User: The target is a HEPN domain-containing protein from an Acidobacteriota bacterium.

Target sequence: MQQLREHQRMQLESRPASSARPPLVASPAPRDVWWEHCRNNLGIARLLVHEGRPEALVATACWMAVESACRAALEQAGLPYAGDLEASLEQLAAPPDIWELQQLGRPARRLAGAERAVAWMASYLKRMAPDRTWGY

Starting minibinder: MSEAEKHGRALQRHLRKQLEANPDLSIEDAFILADMLGGKDGIAALDEGAEGIKRSLEEYLRAQKSSEEDIQETLDRAQRNFEEERRRQ

Computed backbone of the complex, before any changes:
């Protein structure tokens, strides 16, 4: 039965909606695009730490992952980006400690902070949009 | 100001902060940093965000006294990466 439901879902997704070319902007919802960017950047951060790459690169990948997760959550909430990450997390009522992740320091500590922040946003999204998984 | 412009400015600010805090980056690491910020996310593929990233990278490379040839080659490489990313969007 699950295979039949998956097959039916795939057929619904493959039904022609329009023959027009999709716009240059991605067809998926902005929330889902931001979540994919979060996953990609967190994966990059993990790789950079493993390879011992410069802290500037690790910090940037971590920052992009957390910001992308935050933008996904804001899209789900129907809220605008508040001009910086701190203000945006405050709009989501995120605990203040999850955003103290971008300290200069050892790359593994910075990565752990980013993963904690992304985990909070994944938990938020699971409550607000339970119909999909929010892996990271 | 559009959401894309706000995002591009945030990326530019982050790039400048990292370059200022890390004056010892190699040219390749500075490019990788700029490429990460300029070529990521669908919104960052817009011309305005990519242009600001390129400007910040150029200013850094000039401050490091890179040759005009190295600067242009690095910026051309960044532009090609941004154009490729736009095609994926």
């Amino acid at each position: 039965m699950q295979q039949l439901r998956e097959h039916q879902r795939m057929q619904l997704e493959s039904r022609p909606a329009s023959s027009a070319r999709p716009p240059l902007v991605a067809s998926p919802a902005p929330r889902d695009v931001w979540w994919e960017h979060c996953r990609n950047n967190l994966g990059i951060a993990r790789l950079l730490v493993h390879e011992g790459r410069p802290e500037a690169l690790v910090a940037t990948a971590c920052w992009m992952a957390v910001e992308s997760a935050c933008r996904a959550a804001l899209e789900q909430a129907g809220l605008p980006y508040a001009g910086d990450l701190e203000a945006s997390l405050e709009q989501l009522a995120a605990p203040p400690d999850i955003w103290e992740l971008q300290q200069l320091g050892r790359p593994a500590r910075r990565l752990a902070g980013a993963e904690r922040a992304v985990a909070w946003m994944a938990s938020y999204l699971k409550r607000m949009a339970p119909d999909r998984t929010w892996g990271y | 100001m559009s959401e894309a412009e706000k995002h591009g400015r945030a990326l530019q600010r982050h790039l400048r902060k990292q370059l200022e805090a890390n004056p010892d980056l190699s040219i390749e690491d500075a490019f990788i940093l700029a490429d990460m910020l300029g070529g990521k996310d669908g919104i960052a593929a817009l011309d305005e965000g990519a242009e600001g990233i390129k400007r910040s990278l150029e200013e850094y490379l000039r401050a490091q006294k890179s040759s005009e040839e190295d600067i242009q080659e690095t910026l051309d490489r960044a532009q090609r990466n941004f154009e490729e990313e736009r095609r994926r969007q």

Model: All structures and binding effects here are computed, and none has been checked by experiment.

User: With the starting binder as the template, what happens on mutating histidine 7 to isoleucine and glutamine 18 to arginine?

Model: In the binder's first helix, His7 hydrogen-bonds to target Arg71, while Gln18 grazes target Ala56, Ala59 and Thr60. Predicted affinity falls sharply. No reliable pose emerges. Isoleucine cannot make that hydrogen bond, which may contribute, but either mutation could be responsible.

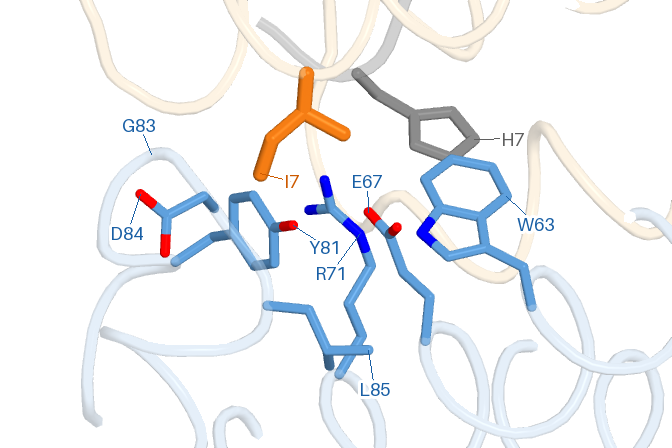
Histidine 7 to isoleucine is overlaid near target Trp63, Arg71 and Tyr81, with the old side chain gray, the new one orange and target residues blue. Throughout, dashed lines are the polar contacts of just the one model drawn; the description keeps to bonds found in a majority of the models.

User: What about glutamate 3 to proline, glutamine 18 to glutamate and alanine 45 to glycine?

Model: Glu3 brushes target Arg71 and Tyr81, Gln18 has its light contacts, and loop residue Ala45 has no steady partner. This variant is expected to hurt badly. The binder docks differently, with Pro3 against target Pro30, Val33 and Trp34, and Glu18 against target Ala56 and Ala59. Proline may alter the start of the first helix, though its effect is not isolated.

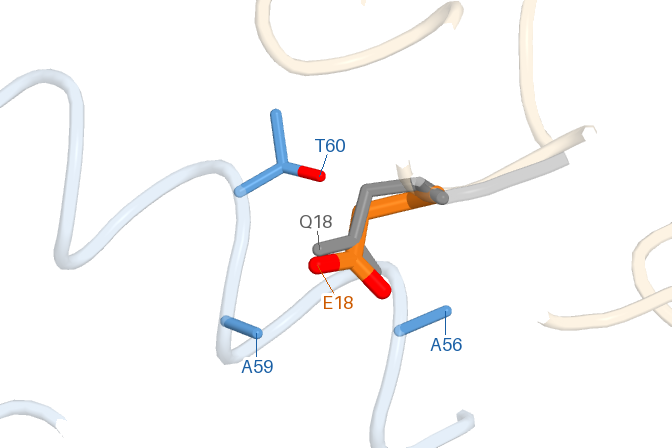
Glutamine 18 to glutamate appears with target Ala56, Ala59 and Thr60.

User: And arginine 13 to glutamine, aspartate 29 to asparagine and aspartate 41 to glutamate?

Model: Arg13 skims target Gly83. In the second helix, Asp29 forms a salt bridge with target Arg53 and touches Pro54, while Asp41 contacts target Trp34 and hydrogen-bonds to His37. Predicted affinity is much lower. The placement is uncertain, and removing the charge opposite Arg53 is one plausible cause.

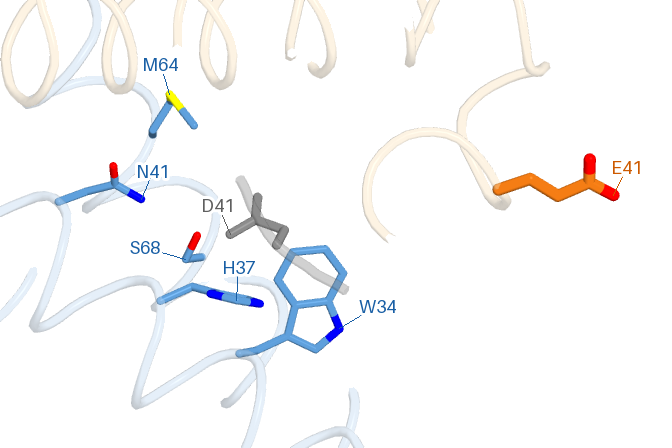
Aspartate 41 to glutamate is overlaid near target Trp34, His37 and Asn41.

User: How do arginine 13 to tyrosine and leucine 37 to methionine fare?

Model: Arg13 is peripheral, whereas Leu37 rests against target Thr60 and Trp63. The pair is predicted to impair binding severely. There is no dependable pose to inspect, but the longer methionine may fit poorly here.

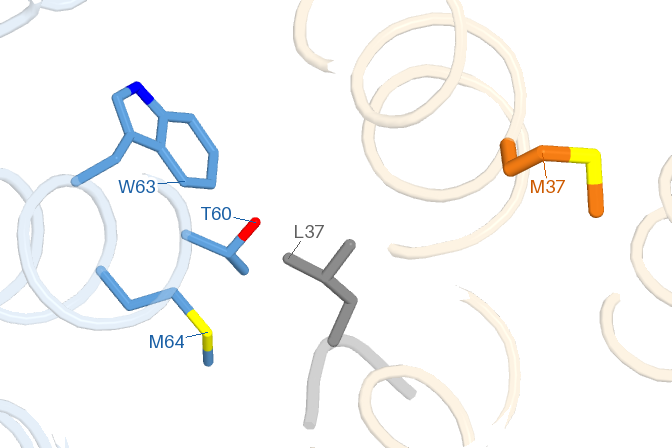
Leucine 37 to methionine is overlaid beside target Thr60, Trp63 and Met64.

User: What about histidine 14 to methionine with aspartate 29 to leucine?

Model: His14 hydrogen-bonds to target Thr60 and lies against Trp63, and Asp29 pairs with target Arg53. Predicted affinity drops steeply. No clear docking emerges, perhaps because neither hydrophobic replacement can reproduce those polar interactions.

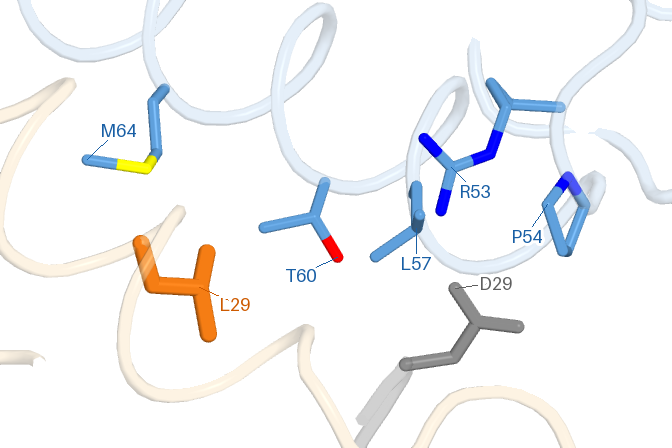
Aspartate 29 to leucine is overlaid near target Arg53, Pro54 and Leu57.

User: And leucine 33 to glycine with lysine 40 to arginine?

Model: Leu33 sits on target Leu57 and Thr60, while Lys40 just reaches target Asn41, Ile44 and Met64. These mutations are expected to reduce affinity greatly. The pose is unresolved. Glycine removes a hydrophobic side chain and tends to destabilize helices, making it the likelier culprit.

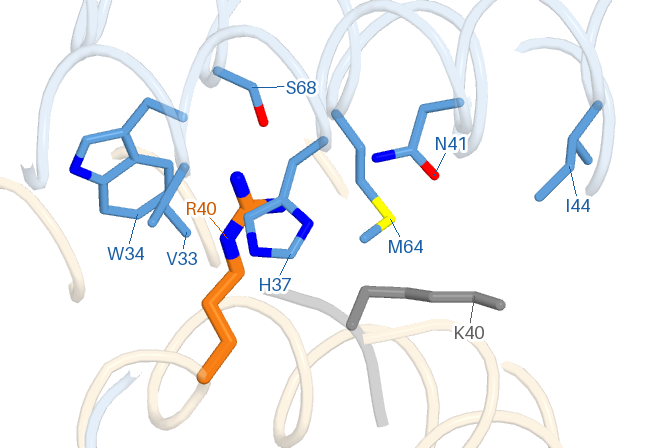
Lysine 40 to arginine is overlaid near target His37, Asn41 and Met64.

User: What comes of leucine 25 to tyrosine and glutamine 89 to methionine?

Model: Loop residue Leu25 nestles against target Pro54 and Ala56, and the terminal Gln89 has no lasting contact. Predicted affinity is far lower. No trustworthy pose results, possibly because tyrosine is too bulky for that spot.

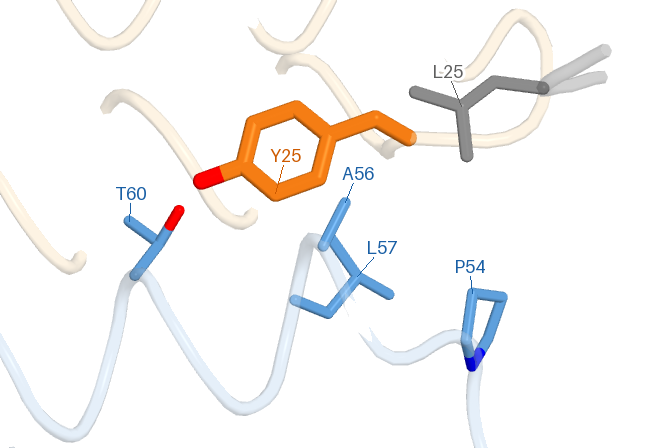
Leucine 25 to tyrosine is overlaid beside target Pro54, Ala56 and Leu57.

User: How about arginine 13 to glutamate and histidine 14 to phenylalanine?

Model: Arg13 borders target Gly83, and His14 engages target Thr60 and Trp63. The variant is expected to hurt substantially. Its placement is unreliable. Phenylalanine keeps a ring but, like methionine, gives up histidine's hydrogen bond, which suggests that the bond matters, although the charge reversal could also contribute.

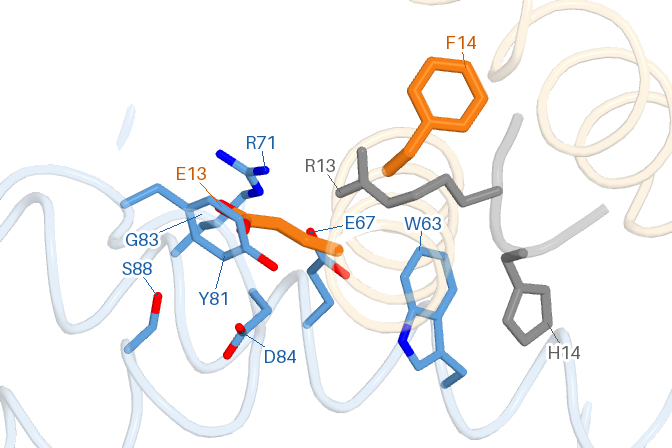
Histidine 14 to phenylalanine and arginine 13 to glutamate are overlaid near target Trp63, Gly83 and Asp84.

User: And glutamine 18 to phenylalanine, aspartate 29 to tyrosine and methionine 36 to valine?

Model: Gln18 makes glancing contacts around target Ala59, Asp29 supplies its salt bridge, and Met36 covers target Leu57, Thr60 and Ala61. Predicted affinity falls a long way. No convincing complex forms in the model. The lost charge, valine's shorter reach or the added rings could each be responsible.

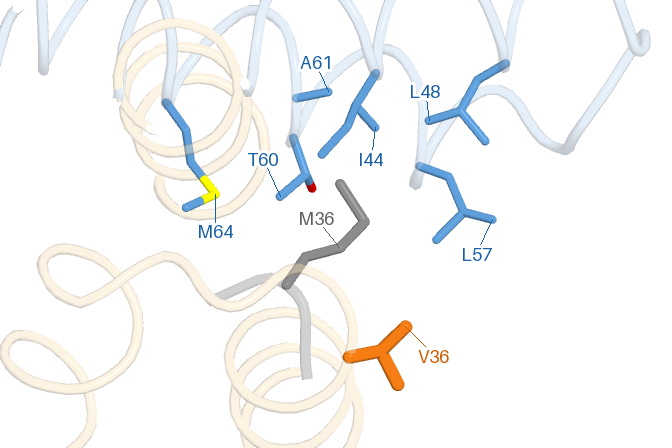
Methionine 36 to valine is overlaid near target Leu57, Thr60 and Ala61.

User: What about leucine 37 to valine with glycine 52 to alanine?

Model: Leu37 contacts target Thr60 and Trp63, while Gly52, in the third helix, has no steady target contact. Predicted affinity rises sharply, and this variant becomes the template. Val37 only grazes target Thr60 and Met64, Ala52 stays off the interface, and binder Glu3 gains a salt bridge with target Arg71. The smaller valine may let the helices settle better, or alanine may stabilize the fold; their effects cannot be separated.

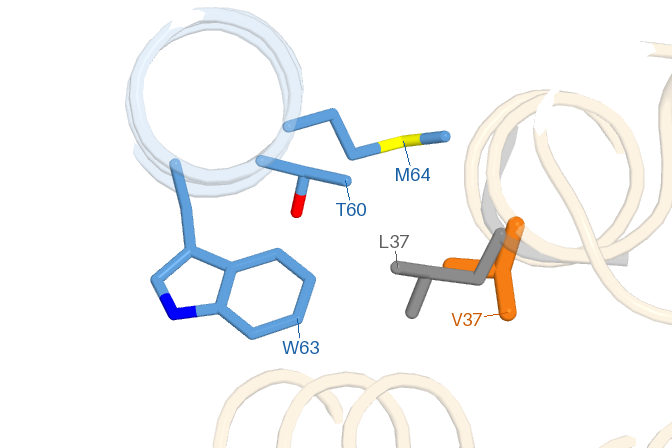
Leucine 37 to valine appears with target Thr60, Trp63 and Met64.

User: What happens with lysine 6 to glycine, aspartate 41 to glutamate and arginine 88 to histidine?

Model: In this template, Lys6 touches target Tyr81 and Gly83 and hydrogen-bonds to the Tyr81 backbone. Asp41 hydrogen-bonds to target His37 and Asn41, and Arg88 lies near the like-charged target Arg5. The combination is predicted to impair binding heavily. The pose is uncertain, perhaps because glycine removes lysine's contacts and loosens the first helix.

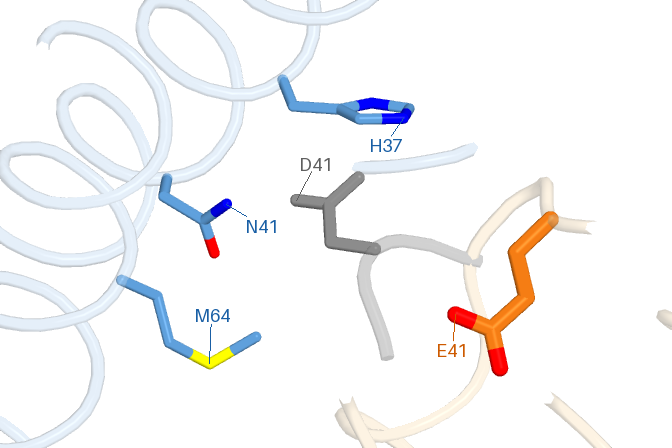
Aspartate 41 to glutamate is overlaid beside target His37, Asn41 and Met64.

User: And glycine 39 to valine with lysine 40 to histidine?

Model: Gly39 has no regular partner, and Lys40 brushes target His37 and Asn40. Predicted affinity is much lower. The binder shifts, placing Val39 on target Leu12 and His40 on target Met64. Binder Glu85 gains a salt bridge with target Arg15, but Glu3 loses its own, and binder Arg77 approaches target Arg5. Added bulk at position 39 may force a less favorable fit.

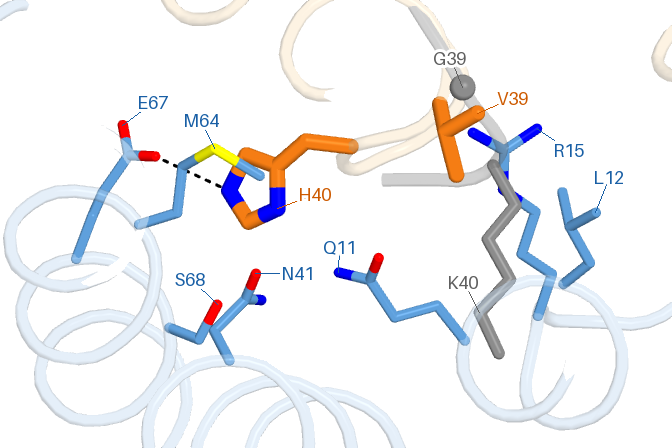
Lysine 40 to histidine and glycine 39 to valine appear with target Leu12, Arg15 and Met64.

User: How do alanine 10 to serine and asparagine 81 to proline fare?

Model: Ala10 sits against target Trp63, and Asn81, in the fourth helix, skims target Arg5. They are expected to reduce affinity greatly. In a shifted pose, Ser10 touches target Met64 and hydrogen-bonds to Glu67, while binder Met36 trades target Ala61 for Ile44. Proline probably disrupts its helix, though serine may also be less suited to the tryptophan surface.

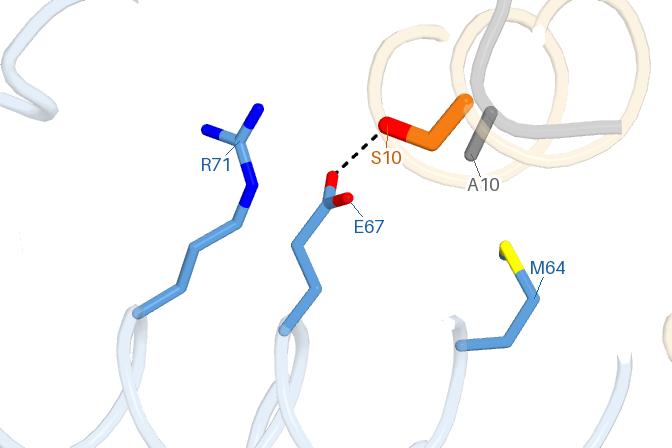
Alanine 10 to serine appears with target Met64, Glu67 and Arg71.

User: What about phenylalanine 31 to tyrosine, lysine 40 to histidine and aspartate 41 to leucine?

Model: Phe31 touches target Met1, Lys40 grazes target His37 and Asn40, and Asp41 hydrogen-bonds to target His37 and Asn41. This variant is predicted to improve binding and becomes the template. The pose shifts, and His40 hydrogen-bonds to target His37 while lying against it and Met64. Tyr31 and Leu41 make no steady contacts. Binder His7 gains a hydrogen bond to target Arg71, and binder Glu28 a salt bridge with target Arg53. His40 may take over Asp41's role, but its poor showing alongside Val39 suggests that context matters.

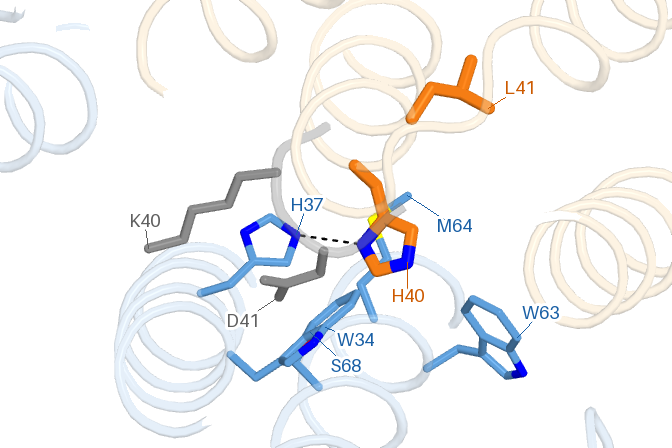
Lysine 40 to histidine and aspartate 41 to leucine appear with target Trp34, His37 and Met64.

User: And isoleucine 43 to leucine, threonine 74 to valine and arginine 88 to lysine?

Model: Ile43 rests on target Trp34 and His37, Thr74 is off the interface, and Arg88 brushes target Leu12. Predicted affinity is essentially unchanged, so the template stays. Leu43 keeps both contacts, while Val74 and Lys88 have no steady partners. Either aliphatic side chain seems to suit those two rings.

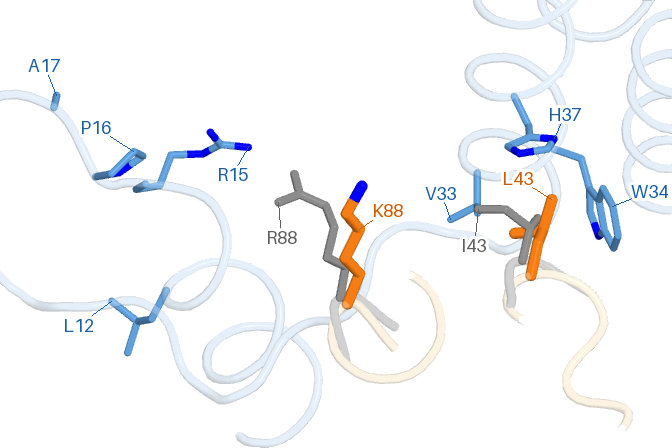
Isoleucine 43 to leucine and arginine 88 to lysine appear with target Leu12, Trp34 and His37.

User: What comes of glutamate 3 to glutamine, lysine 17 to glutamate and isoleucine 32 to valine?

Model: Glu3 pairs with target Arg71 near the like-charged Glu75, and both touches target Tyr81 and hydrogen-bonds to its backbone. Lys17 has no steady contact, and Ile32 meets target Met1, Leu4 and Leu57. Predicted affinity stays about level, and the template is kept. Gln3 preserves the Tyr81 interactions, and Val32 keeps the same partners. The salt bridges from binder positions 3 and 28 disappear, suggesting that neither is essential.

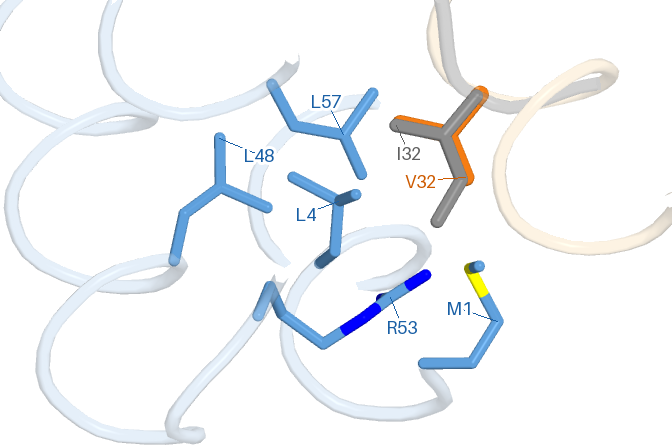
Isoleucine 32 to valine appears with target Met1, Leu4 and Leu57.

User: How about glutamate 3 to proline, histidine 40 to asparagine and alanine 45 to glycine?

Model: Glu3 engages target Arg71 and Tyr81, His40 meets target His37 and Met64, and Ala45 has no steady partner. Predicted affinity falls. In a shifted pose, Asn40 hydrogen-bonds to target His37 and Asn41 and still touches Met64, but Pro3 only skims target Arg71. Binder Lys6 and His7 lose their packing against target Tyr81, and binder Ala10 leaves target Trp63. A looser grip by the first helix may explain the decline.

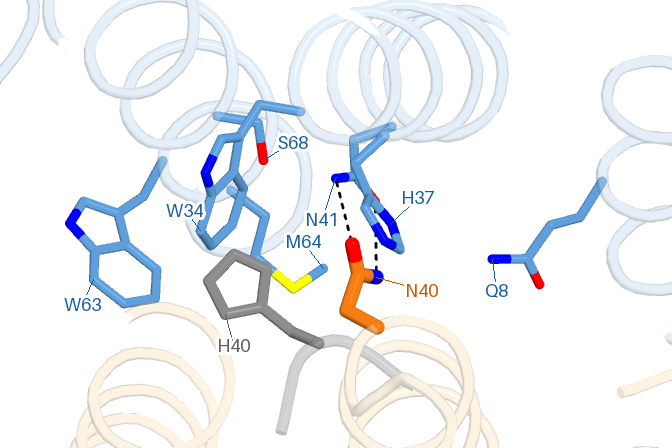
Histidine 40 to asparagine appears with target His37, Asn41 and Met64.

User: Which design is best overall?

Model: The predictions favor the template combining phenylalanine 31 to tyrosine, leucine 37 to valine, lysine 40 to histidine, aspartate 41 to leucine and glycine 52 to alanine. Its interface is modeled confidently, and its predicted affinity is far higher than the starting binder's.

Final sequence: MSEAEKHGRALQRHLRKQLEANPDLSIEDAYILADMVGGHLGIAALDEGAEAIKRSLEEYLRAQKSSEEDIQETLDRAQRNFEEERRRQ

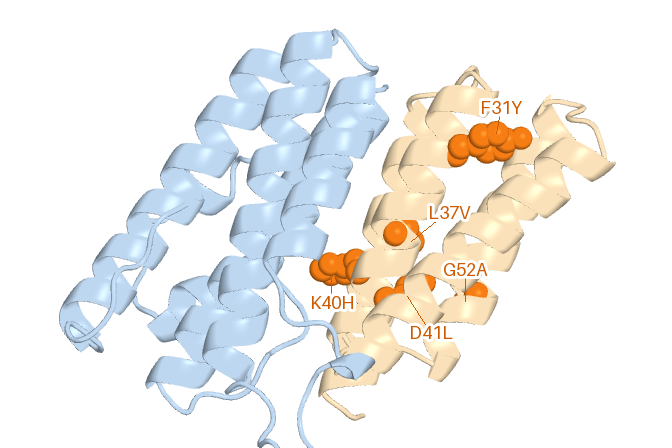
The whole complex shows the target in pale blue and the binder in pale orange, with mutated side chains as orange spheres.

User: What does this target want from a binder?

Model: The predictions favor hydrophobic coverage of the target from Pro54 to Met64, supplied by binder Ala10, Leu11, Leu25, Leu33, Met36, isoleucine or valine at 32, and a compact valine at 37. Isoleucine or leucine at 43 suits target Trp34 and His37.

They also favor well-placed polar groups: Asp29 opposite target Arg53, histidines at 7, 14 and 40 hydrogen-bonding to target Arg71, Thr60 and His37 respectively, and glutamate or glutamine at 3 reaching the backbone of target Tyr81.

They disfavor variants that neutralize binder position 29, make 7 or 14 hydrophobic, add bulk at 25 or 39, or put glycine or proline into helices. Because every variant combines mutations, each of these single-position preferences remains an inference.